Editing an antibody against a DUF971 protein

The surface this antibody covers is made of strands and loops from the beginning and middle of the target's chain, where hydrophobic side chains mix with polar and charged ones. The target is a DUF971 domain-containing protein, or possibly one domain of it, from the Bacteroidota/Chlorobiota group.

Target sequence: MHPLNFEQPSPELLAIRWQDETTSTISTTLLRQHCPCTNCRSNAHLIPTNGRSLLTQSMTTIRELVLIGSRQLQIIWEDGHQWGLYSWEMLRTLADQKLPGPEPNPPRRGG

Starting antibody Fv: VH: EVQLVESGGGLVQPGGSLRLSCAASGFTFSIYAMHWVRQAPGKGLEWVGWIFDFDGSTDYADSVKGRFTISADTSKNTAYLQMNSLRAEDTAVYYCARRTLRSSYWGQGTLVTVSS VL: DIQMTQSPSSLSASVGDRVTITCRASQDVGFFLAWYQQKPGKAPKLLIYSGSNLASGVPSRFSGSGSGTDFTLTISSLQPEDFATYYCQQLFSTPGTFGQGTKVEIK

The two are predicted to dock like this:
């Protein structure tokens, strides 16, 4: 299972069309909040737990997408962060995840 | 300085075969499938197929399925289009292309002419 | 397959004109639509991705709108370098079909 195409319906959303004819839509805030890199995992305790995001716009704006090792997506963010490698399985899981608290929701758009 | 360069086009008789190459250079961040797109003289663009370089997954337009095969050699950073059982309607300029999120990269095209 | 129908097939326009080209998909493609410009003897160039976003380096006189089945490419003030053929392509499913093209010619 691999992605066919990546698109952004808005700057706050990444849409992935998969080989199995399904579509995942993931907020860029959710992607950054769950960055799997060592630094982000090591610093998870510094992220507020009160349900408020402290992420700036540049931290949640995608600059570029890069394929690493055939199975992982590297996201290069506008703030320069680029060390998280997202597996296809992780991306599908994040697309299905409902966040507790007042985290941003995906836009109410078709497609 | 991303570049794609097609080669291998030429004149071939119906029923013949050709192999096209698409050499990529300057790609340090490429994540998308390599597409083959063709354009018959005076006509529009027609998607031929794609390959996802690192897992080898392919797909093809119905018009070429069973006759054309896309492959890649990642050590040479090159994709190939093997065209068999060629027909007059396969006459076209063949492009390789790779899309990124905000850009696309296309080669200059290589002409395949299928004629007796 | 998803058919993409462009309208018009060709048009004649003068420098400074506002030009509108439409693309209709035979089924809902969400925002998985791109617009390309192609000049004679050259490869296509991406103009618009995701239905409405400008590709890198594309002048702001180009704009895209629509989602689902109906999409529009607009050139707000036609320039001499804009005389070309324009294609839409759906990226929702395989095969990634193109529209038949719209030729924009000098009048």
């Amino acid at each position: 299972m691999h992605p066919l195409n990546f698109e952004q319906p808005s700057p706050e959303l990444l849409a992935i069309r998969w080989q199995d004819e399904t579509t995942s839509t993931i907020s860029t805030t959710l992607l950054r909040q769950h960055c799997p890199c060592t630094n982000c995992r090591s610093n998870a305790h510094l992220i507020p737990t009160n349900g408020r995001s402290l992420l700036t716009q540049s931290m949640t704006t995608i600059r570029e997408l890069v394929l690493i090792g055939s199975r992982q997506l590297q996201i290069i963010w506008e703030d320069g962060h680029q060390w998280g490698l997202y597996s296809w399985e992780m991306l599908r899981t994040l697309a299905d995840q409902k966040l507790p608290g007042p985290e941003p929701n995906p836009p109410r758009r078709g497609g | 300085e991303v570049q794609l360069v097609e080669s291998g086009g030429g004149l071939v008789q119906p029923g013949g075969s050709l192999r096209l190459s698409c050499a990529a250079s300057g790609f340090t961040f490429s994540i998308y499938a390599m597409h083959w797109v063709r354009q018959a003289p005076g006509k529009g663009l027609e998607w031929v197929g794609w390959i996802f370089d690192f897992d080898g997954s392919t797909d093809y337009a119905d018009s070429v399925k069973g006759r054309f095969t896309i492959s890649a050699d990642t050590s040479k950073n090159t994709a190939y289009l093997q065209m068999n059982s060629l027909r007059a309607e396969d006459t076209a300029v063949y492009y390789c292309a790779r899309r990124t999120l905000r850009s696309s990269y296309w080669g200059q095209g290589t002409l395949v002419t299928v004629s007796s | 397959d998803i058919q993409m129908t462009q309208s018009p097939s060709s048009l004649s326009a003068s420098v400074g004109d506002r030009v509108t080209i439409t693309c209709r998909a035979s089924q809902d493609v969400g925002f998985f639509l791109a617009w390309y410009q192609q000049k004679p003897g050259k490869a296509p160039k991406l103009l618009i991705y995701s239905g409405s976003n400008l590709a890198s380096g594309v002048p702001s006189r180009f704009s895209g709108s629509g989602s689902g089945t109906d999409f529009t490419l607009t050139i707000s003030s036609l320039q001499p370098e804009d005389f070309a053929t324009y294609y839409c392509q759906q990226l929702f499913s395989t095969p990634g079909t193109f529209g038949q093209g719209t030729k924009v010619e000098i009048k």

Numbering is sequential along each chain. Antibody residues are marked heavy or light, and all others belong to the target. Every structure and outcome here is a model's prediction, untested by experiment. Each step is compared with the working design, the best so far.

What happens with heavy I31->L and heavy L101->Y together? The isoleucine rests against F6 and L67, and the leucine against F6, Q8 and L65. The variant is a far poorer predicted binder and is set aside. It cannot be placed reliably on the target. The larger tyrosine may crowd this patch, but neither edit can be blamed alone.

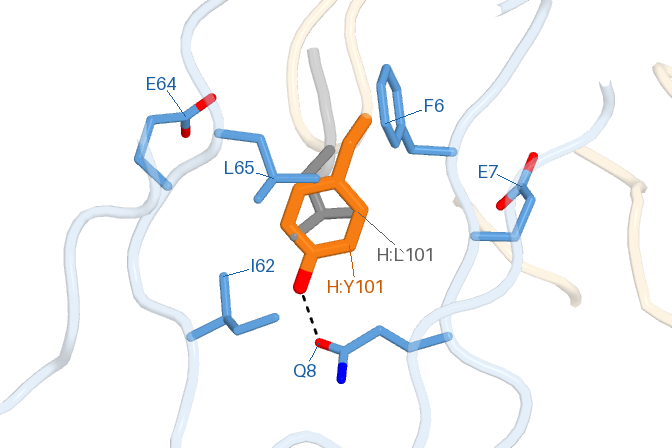
Heavy L101->Y near target F6, Q8 and L65, with the old side chain gray, the new one orange and target residues blue. Throughout, dashed lines are the polar contacts of just the one model drawn; only those that persist from model to model count as bonds in the text.

What does light L91->S do? This CDR-L3 leucine hydrogen-bonds to N5 through its backbone. Predicted affinity is higher, and the edit joins the working design. Serine keeps that bond and adds one to E7, probably because a small hydroxyl suits a carboxylate neighbor better than a hydrocarbon does. Elsewhere, heavy D55 gains a hydrogen bond to H2 and heavy F54 leaves S70.

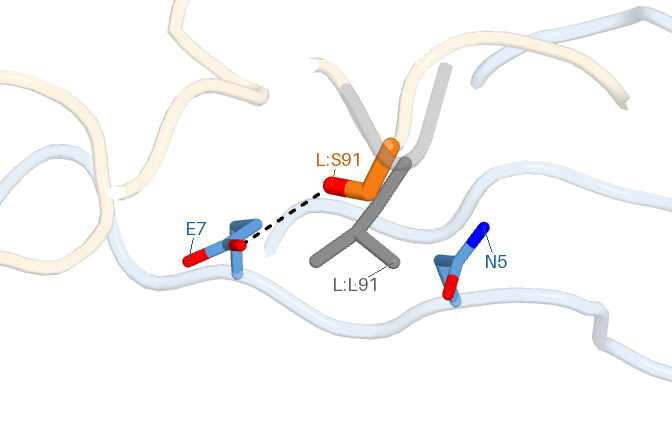
Light L91->S beside target N5 and E7.

How do light G30->S and light T94->R fare together? Neither original residue touches the target steadily. The pair ranks far lower and is dropped. No dependable binding pose emerges, and the contacts do not explain why.

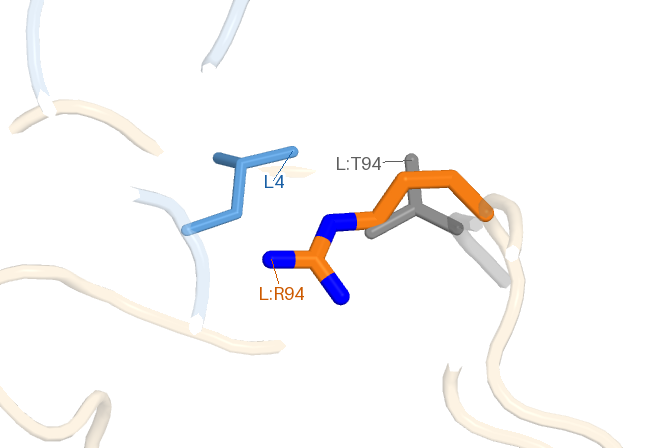
Light T94->R near target L4.

What about heavy F52->L? The CDR-H2 ring lies against H2 and L4. The edit is predicted to weaken binding and is not kept. Leucine reaches L4 but loses H2, and heavy S57 loses its hydrogen bond to H2 as well. The looser hold on this histidine is a likely cause.

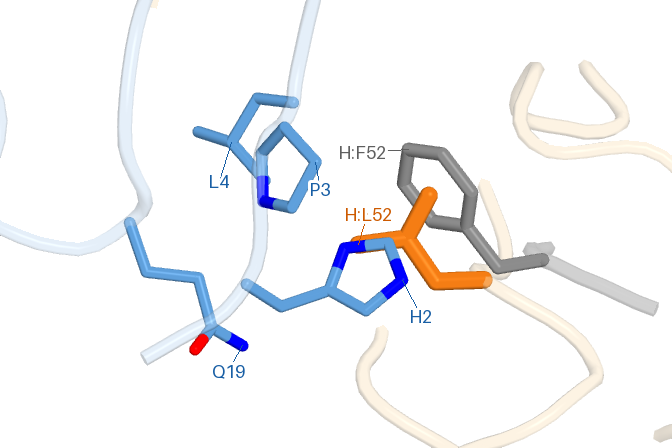
Heavy F52->L with target H2, P3, L4 and Q19.

What follows from heavy I31->S? In the working design, this CDR-H1 isoleucine contacts F6, L67 and W88. The result is a poorer predicted binder, so isoleucine stays. Serine only grazes L65 and L67, and heavy F54 slips off H2 and L67. A small polar group probably covers this hydrophobic patch less well.

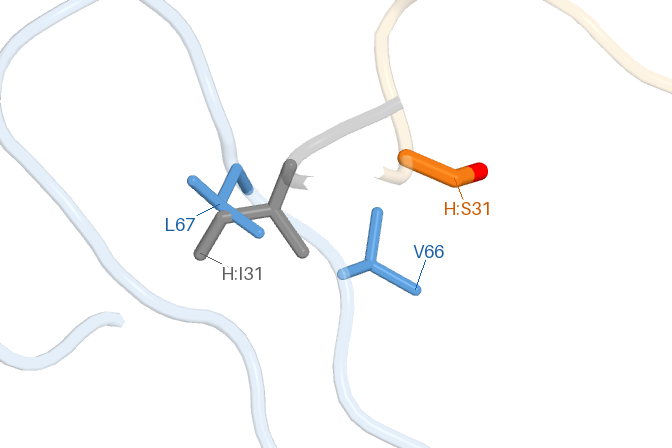
Heavy I31->S near target V66 and L67, with the old binder laid onto the new pose.

What comes of light F31->W with light F32->D? In CDR-L1, the first ring touches P9, while the second spans N5, E7, A15, R17 and T23. Predicted affinity is much lower, and both edits are discarded. The variant has no trustworthy pose. Aspartate would remove a broad contact and put negative charge near E7, though its effect cannot be separated from the tryptophan's.

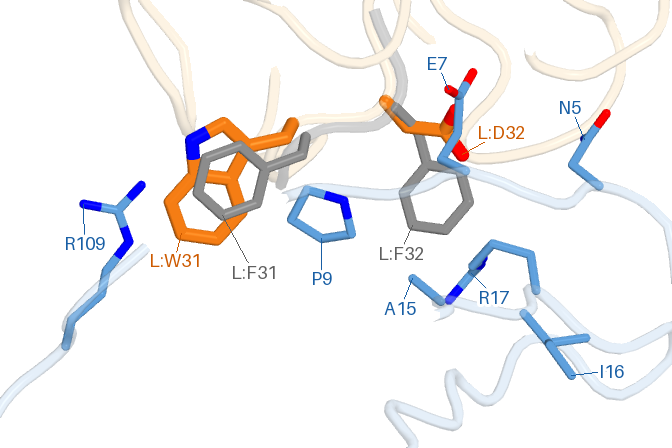
Light F31->W and light F32->D near target E7, P9 and R17, with the variant laid onto the earlier design's pose.

How does heavy R99->Y compare? This CDR-H3 arginine forms a salt bridge with E7. The variant ranks about level, and the working design is unchanged. The antibody sits differently, with tyrosine just brushing V66, so the tie says little about the salt bridge's worth in the original arrangement.

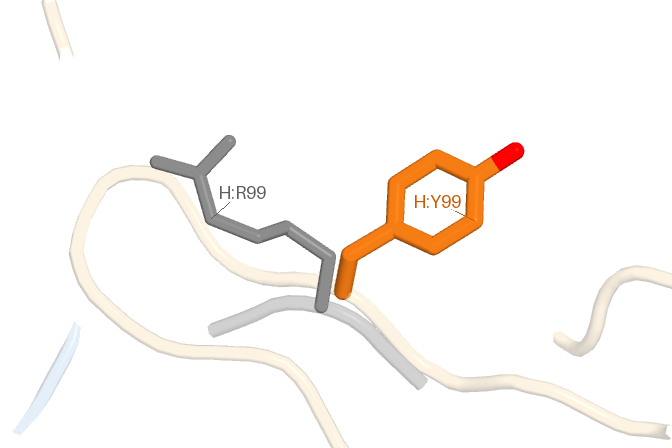
Heavy R99->Y, with the old binder laid onto the new pose and no target residue close enough to draw.

What happens with heavy Y32->I and heavy R102->L? The tyrosine touches F6 and hydrogen-bonds to E64, while the arginine bonds to Q8 and the backbone of I62 and R63. Together the edits are predicted to weaken binding greatly, and neither is kept. The modelled placement is unreliable. Neither new side chain can form hydrogen bonds, a plausible cause, though the share of each is unknown.

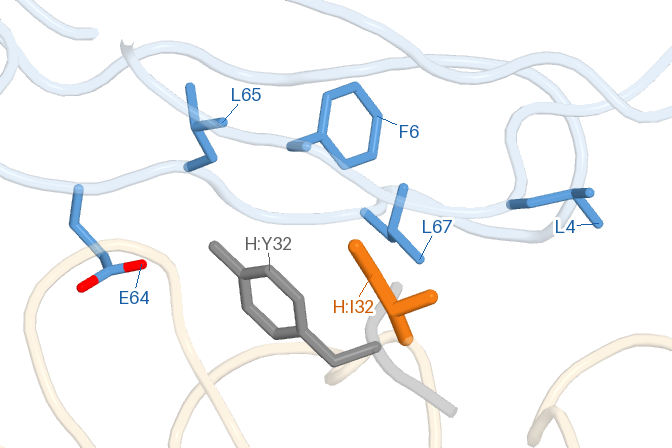
Heavy Y32->I near target F6, E64, L65 and L67.

What does light F31->Q do alone? The phenylalanine leans on P9. Predicted affinity is essentially unchanged, and phenylalanine stays. Glutamine touches P9 too, suggesting that this contact needs no aromatic ring.

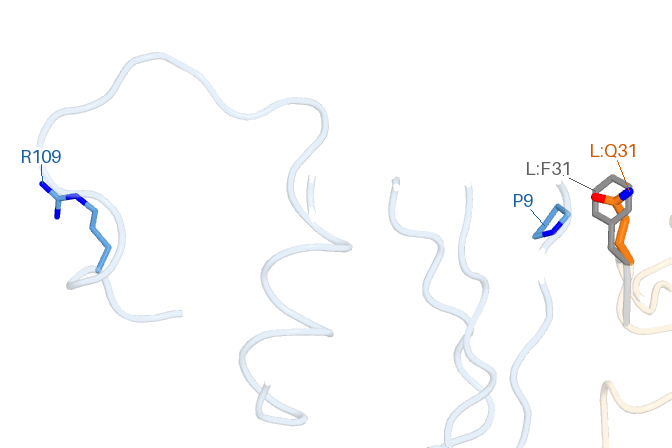
Light F31->Q beside target P9 and R109.

And light F32->W? The existing ring sits among N5, E7, A15, R17 and T23. This variant ranks much lower and is left behind. Tryptophan keeps most of those neighbors, trading T23 for I16, but light S91 loses its hydrogen bonds to N5 and E7. The bigger ring seems to fit at the expense of the polar contacts nearby.

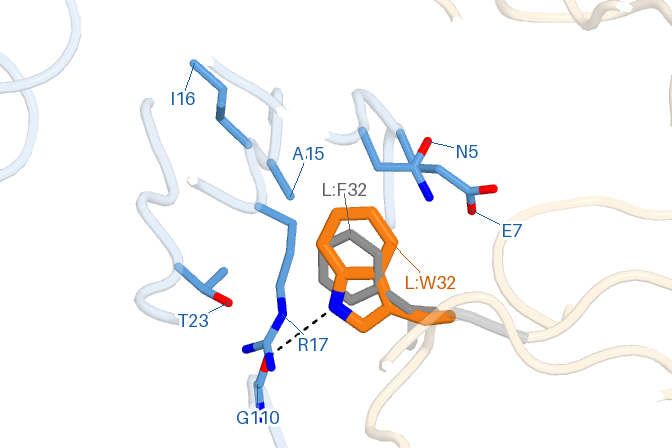
Light F32->W among target N5, E7, A15, I16, R17 and T23.

What comes of heavy T100->L? This CDR-H3 threonine has no lasting contact with the target. The edit is predicted to strengthen binding and is carried forward. Leucine settles against F6, L65, V66 and L67, and burying that hydrophobic surface probably explains the gain. The pose shifts too: heavy I31 gives up F6, L67 and W88, while heavy Y32 reaches S70.

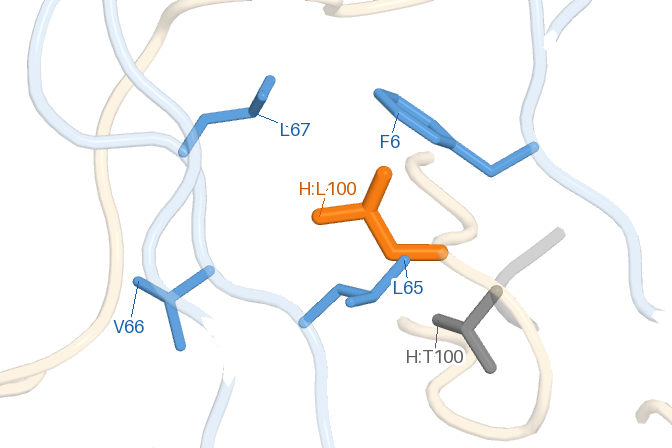
Heavy T100->L with target F6, L65, V66 and L67.

How does heavy R102->Y fare? The arginine lies along R63 and hydrogen-bonds to the backbone of I62 and R63. Tyrosine makes a much poorer predicted binder, so arginine remains. The ring touches R63 and E64 and keeps the R63 backbone bond, but loses the one to I62. Arginine's several donors and positive charge may better suit this backbone next to acidic E64.

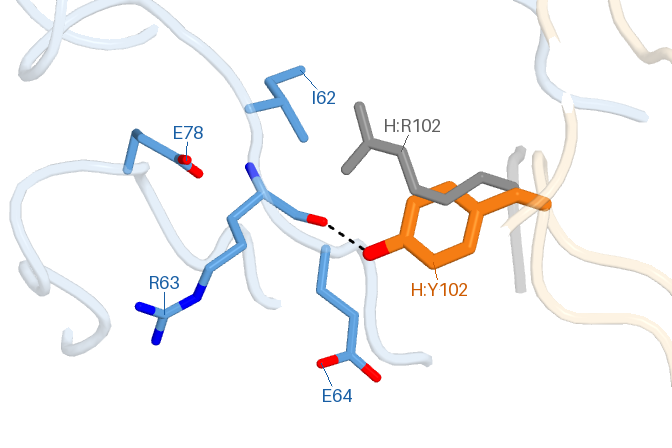
Heavy R102->Y near target I62, R63, E64 and E78.

What about light S50->A? This CDR-L2 serine nestles against E7 and Q8, hydrogen-bonding to E7 and to the Q8 backbone. Predicted affinity is far lower, and the edit is rejected. No convincing pose is found. Since alanine lacks only the hydroxyl, that group's bonds probably help anchor the light chain.

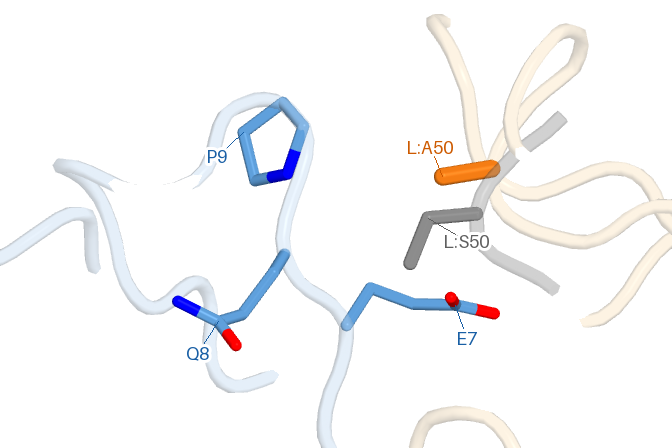
Light S50->A beside target E7, Q8 and P9.

What follows from heavy F52->N with heavy S57->D? The phenylalanine now contacts H2, P3 and W88, and the serine touches H2. The pair ranks higher and enters the working design. Asparagine stays against H2, unlike the earlier leucine, and aspartate hydrogen-bonds to Q19. Heavy D53 also reaches H2, and heavy S30 reaches L67. A more polar CDR-H2 appears to suit this region, though neither edit can take the credit alone.

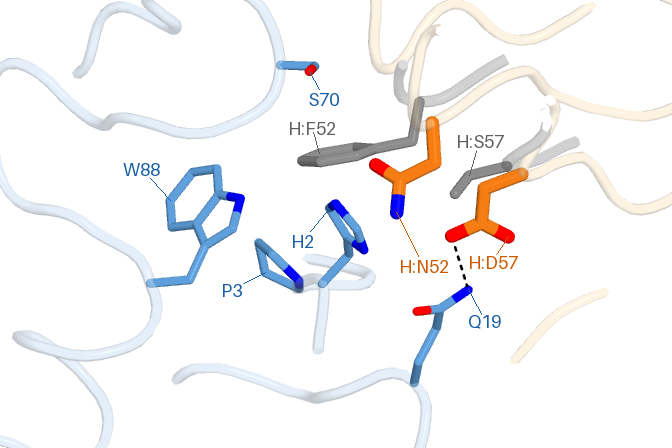
Heavy F52->N and heavy S57->D near target H2, P3, Q19 and W88.

What does light F32->L do? The ring still spans N5, E7, A15, R17 and T23. The variant is a far poorer predicted binder and is not adopted. The antibody takes another pose, with leucine against L4 and L67 instead. Taken with the tryptophan result, this suggests a site that favors phenylalanine's particular size and flat shape.

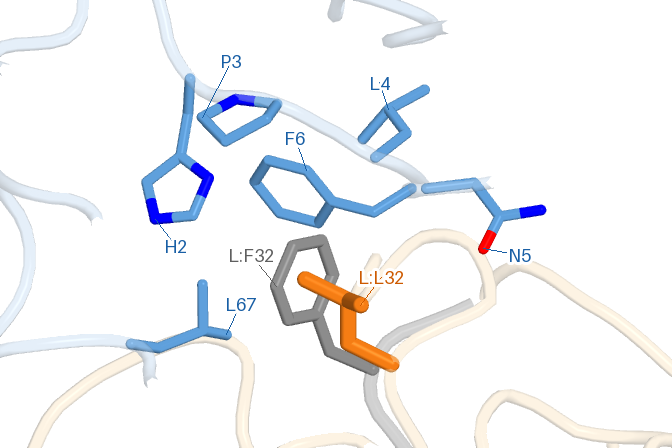
Light F32->L near target L4, F6 and L67, with the old binder laid onto the new pose.

Which design comes out best? It combines light L91->S with heavy T100->L, heavy F52->N and heavy S57->D. It ranks far higher than the start, and its interface is predicted with confidence.

Final design: VH: EVQLVESGGGLVQPGGSLRLSCAASGFTFSIYAMHWVRQAPGKGLEWVGWINDFDGDTDYADSVKGRFTISADTSKNTAYLQMNSLRAEDTAVYYCARRLLRSSYWGQGTLVTVSS VL: DIQMTQSPSSLSASVGDRVTITCRASQDVGFFLAWYQQKPGKAPKLLIYSGSNLASGVPSRFSGSGSGTDFTLTISSLQPEDFATYYCQQSFSTPGTFGQGTKVEIK

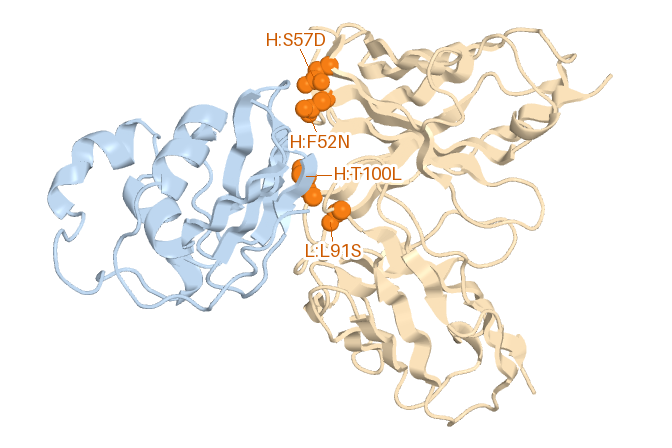
The whole final complex, with the target pale blue, the binder pale orange and side chains that differ from the start as orange spheres.

What does this target want from a binder? The predictions favor leucines at heavy 100 and 101 over the hydrophobic patch around F6 and L65, and phenylalanine at light 32 between N5 and R17. Around E7 and Q8 they favor small hydrogen-bonding side chains, the serines at light 50 and 91. Heavy R99 also pairs with E7, although tyrosine ranks similarly in another pose. Heavy 102 favors arginine for the backbone of I62 and R63. In CDR-H2, the favored arrangement is polar and acidic, with heavy N52 against H2, heavy D57 bonded to Q19, and heavy D53 and D55 forming salt bridges with R71.

Light 31 tolerates glutamine, but the predictions argue against enlarging or shrinking light F32, removing the light S50 hydroxyl, replacing heavy R102, or uncovering the hydrophobic patch around F6 and L67.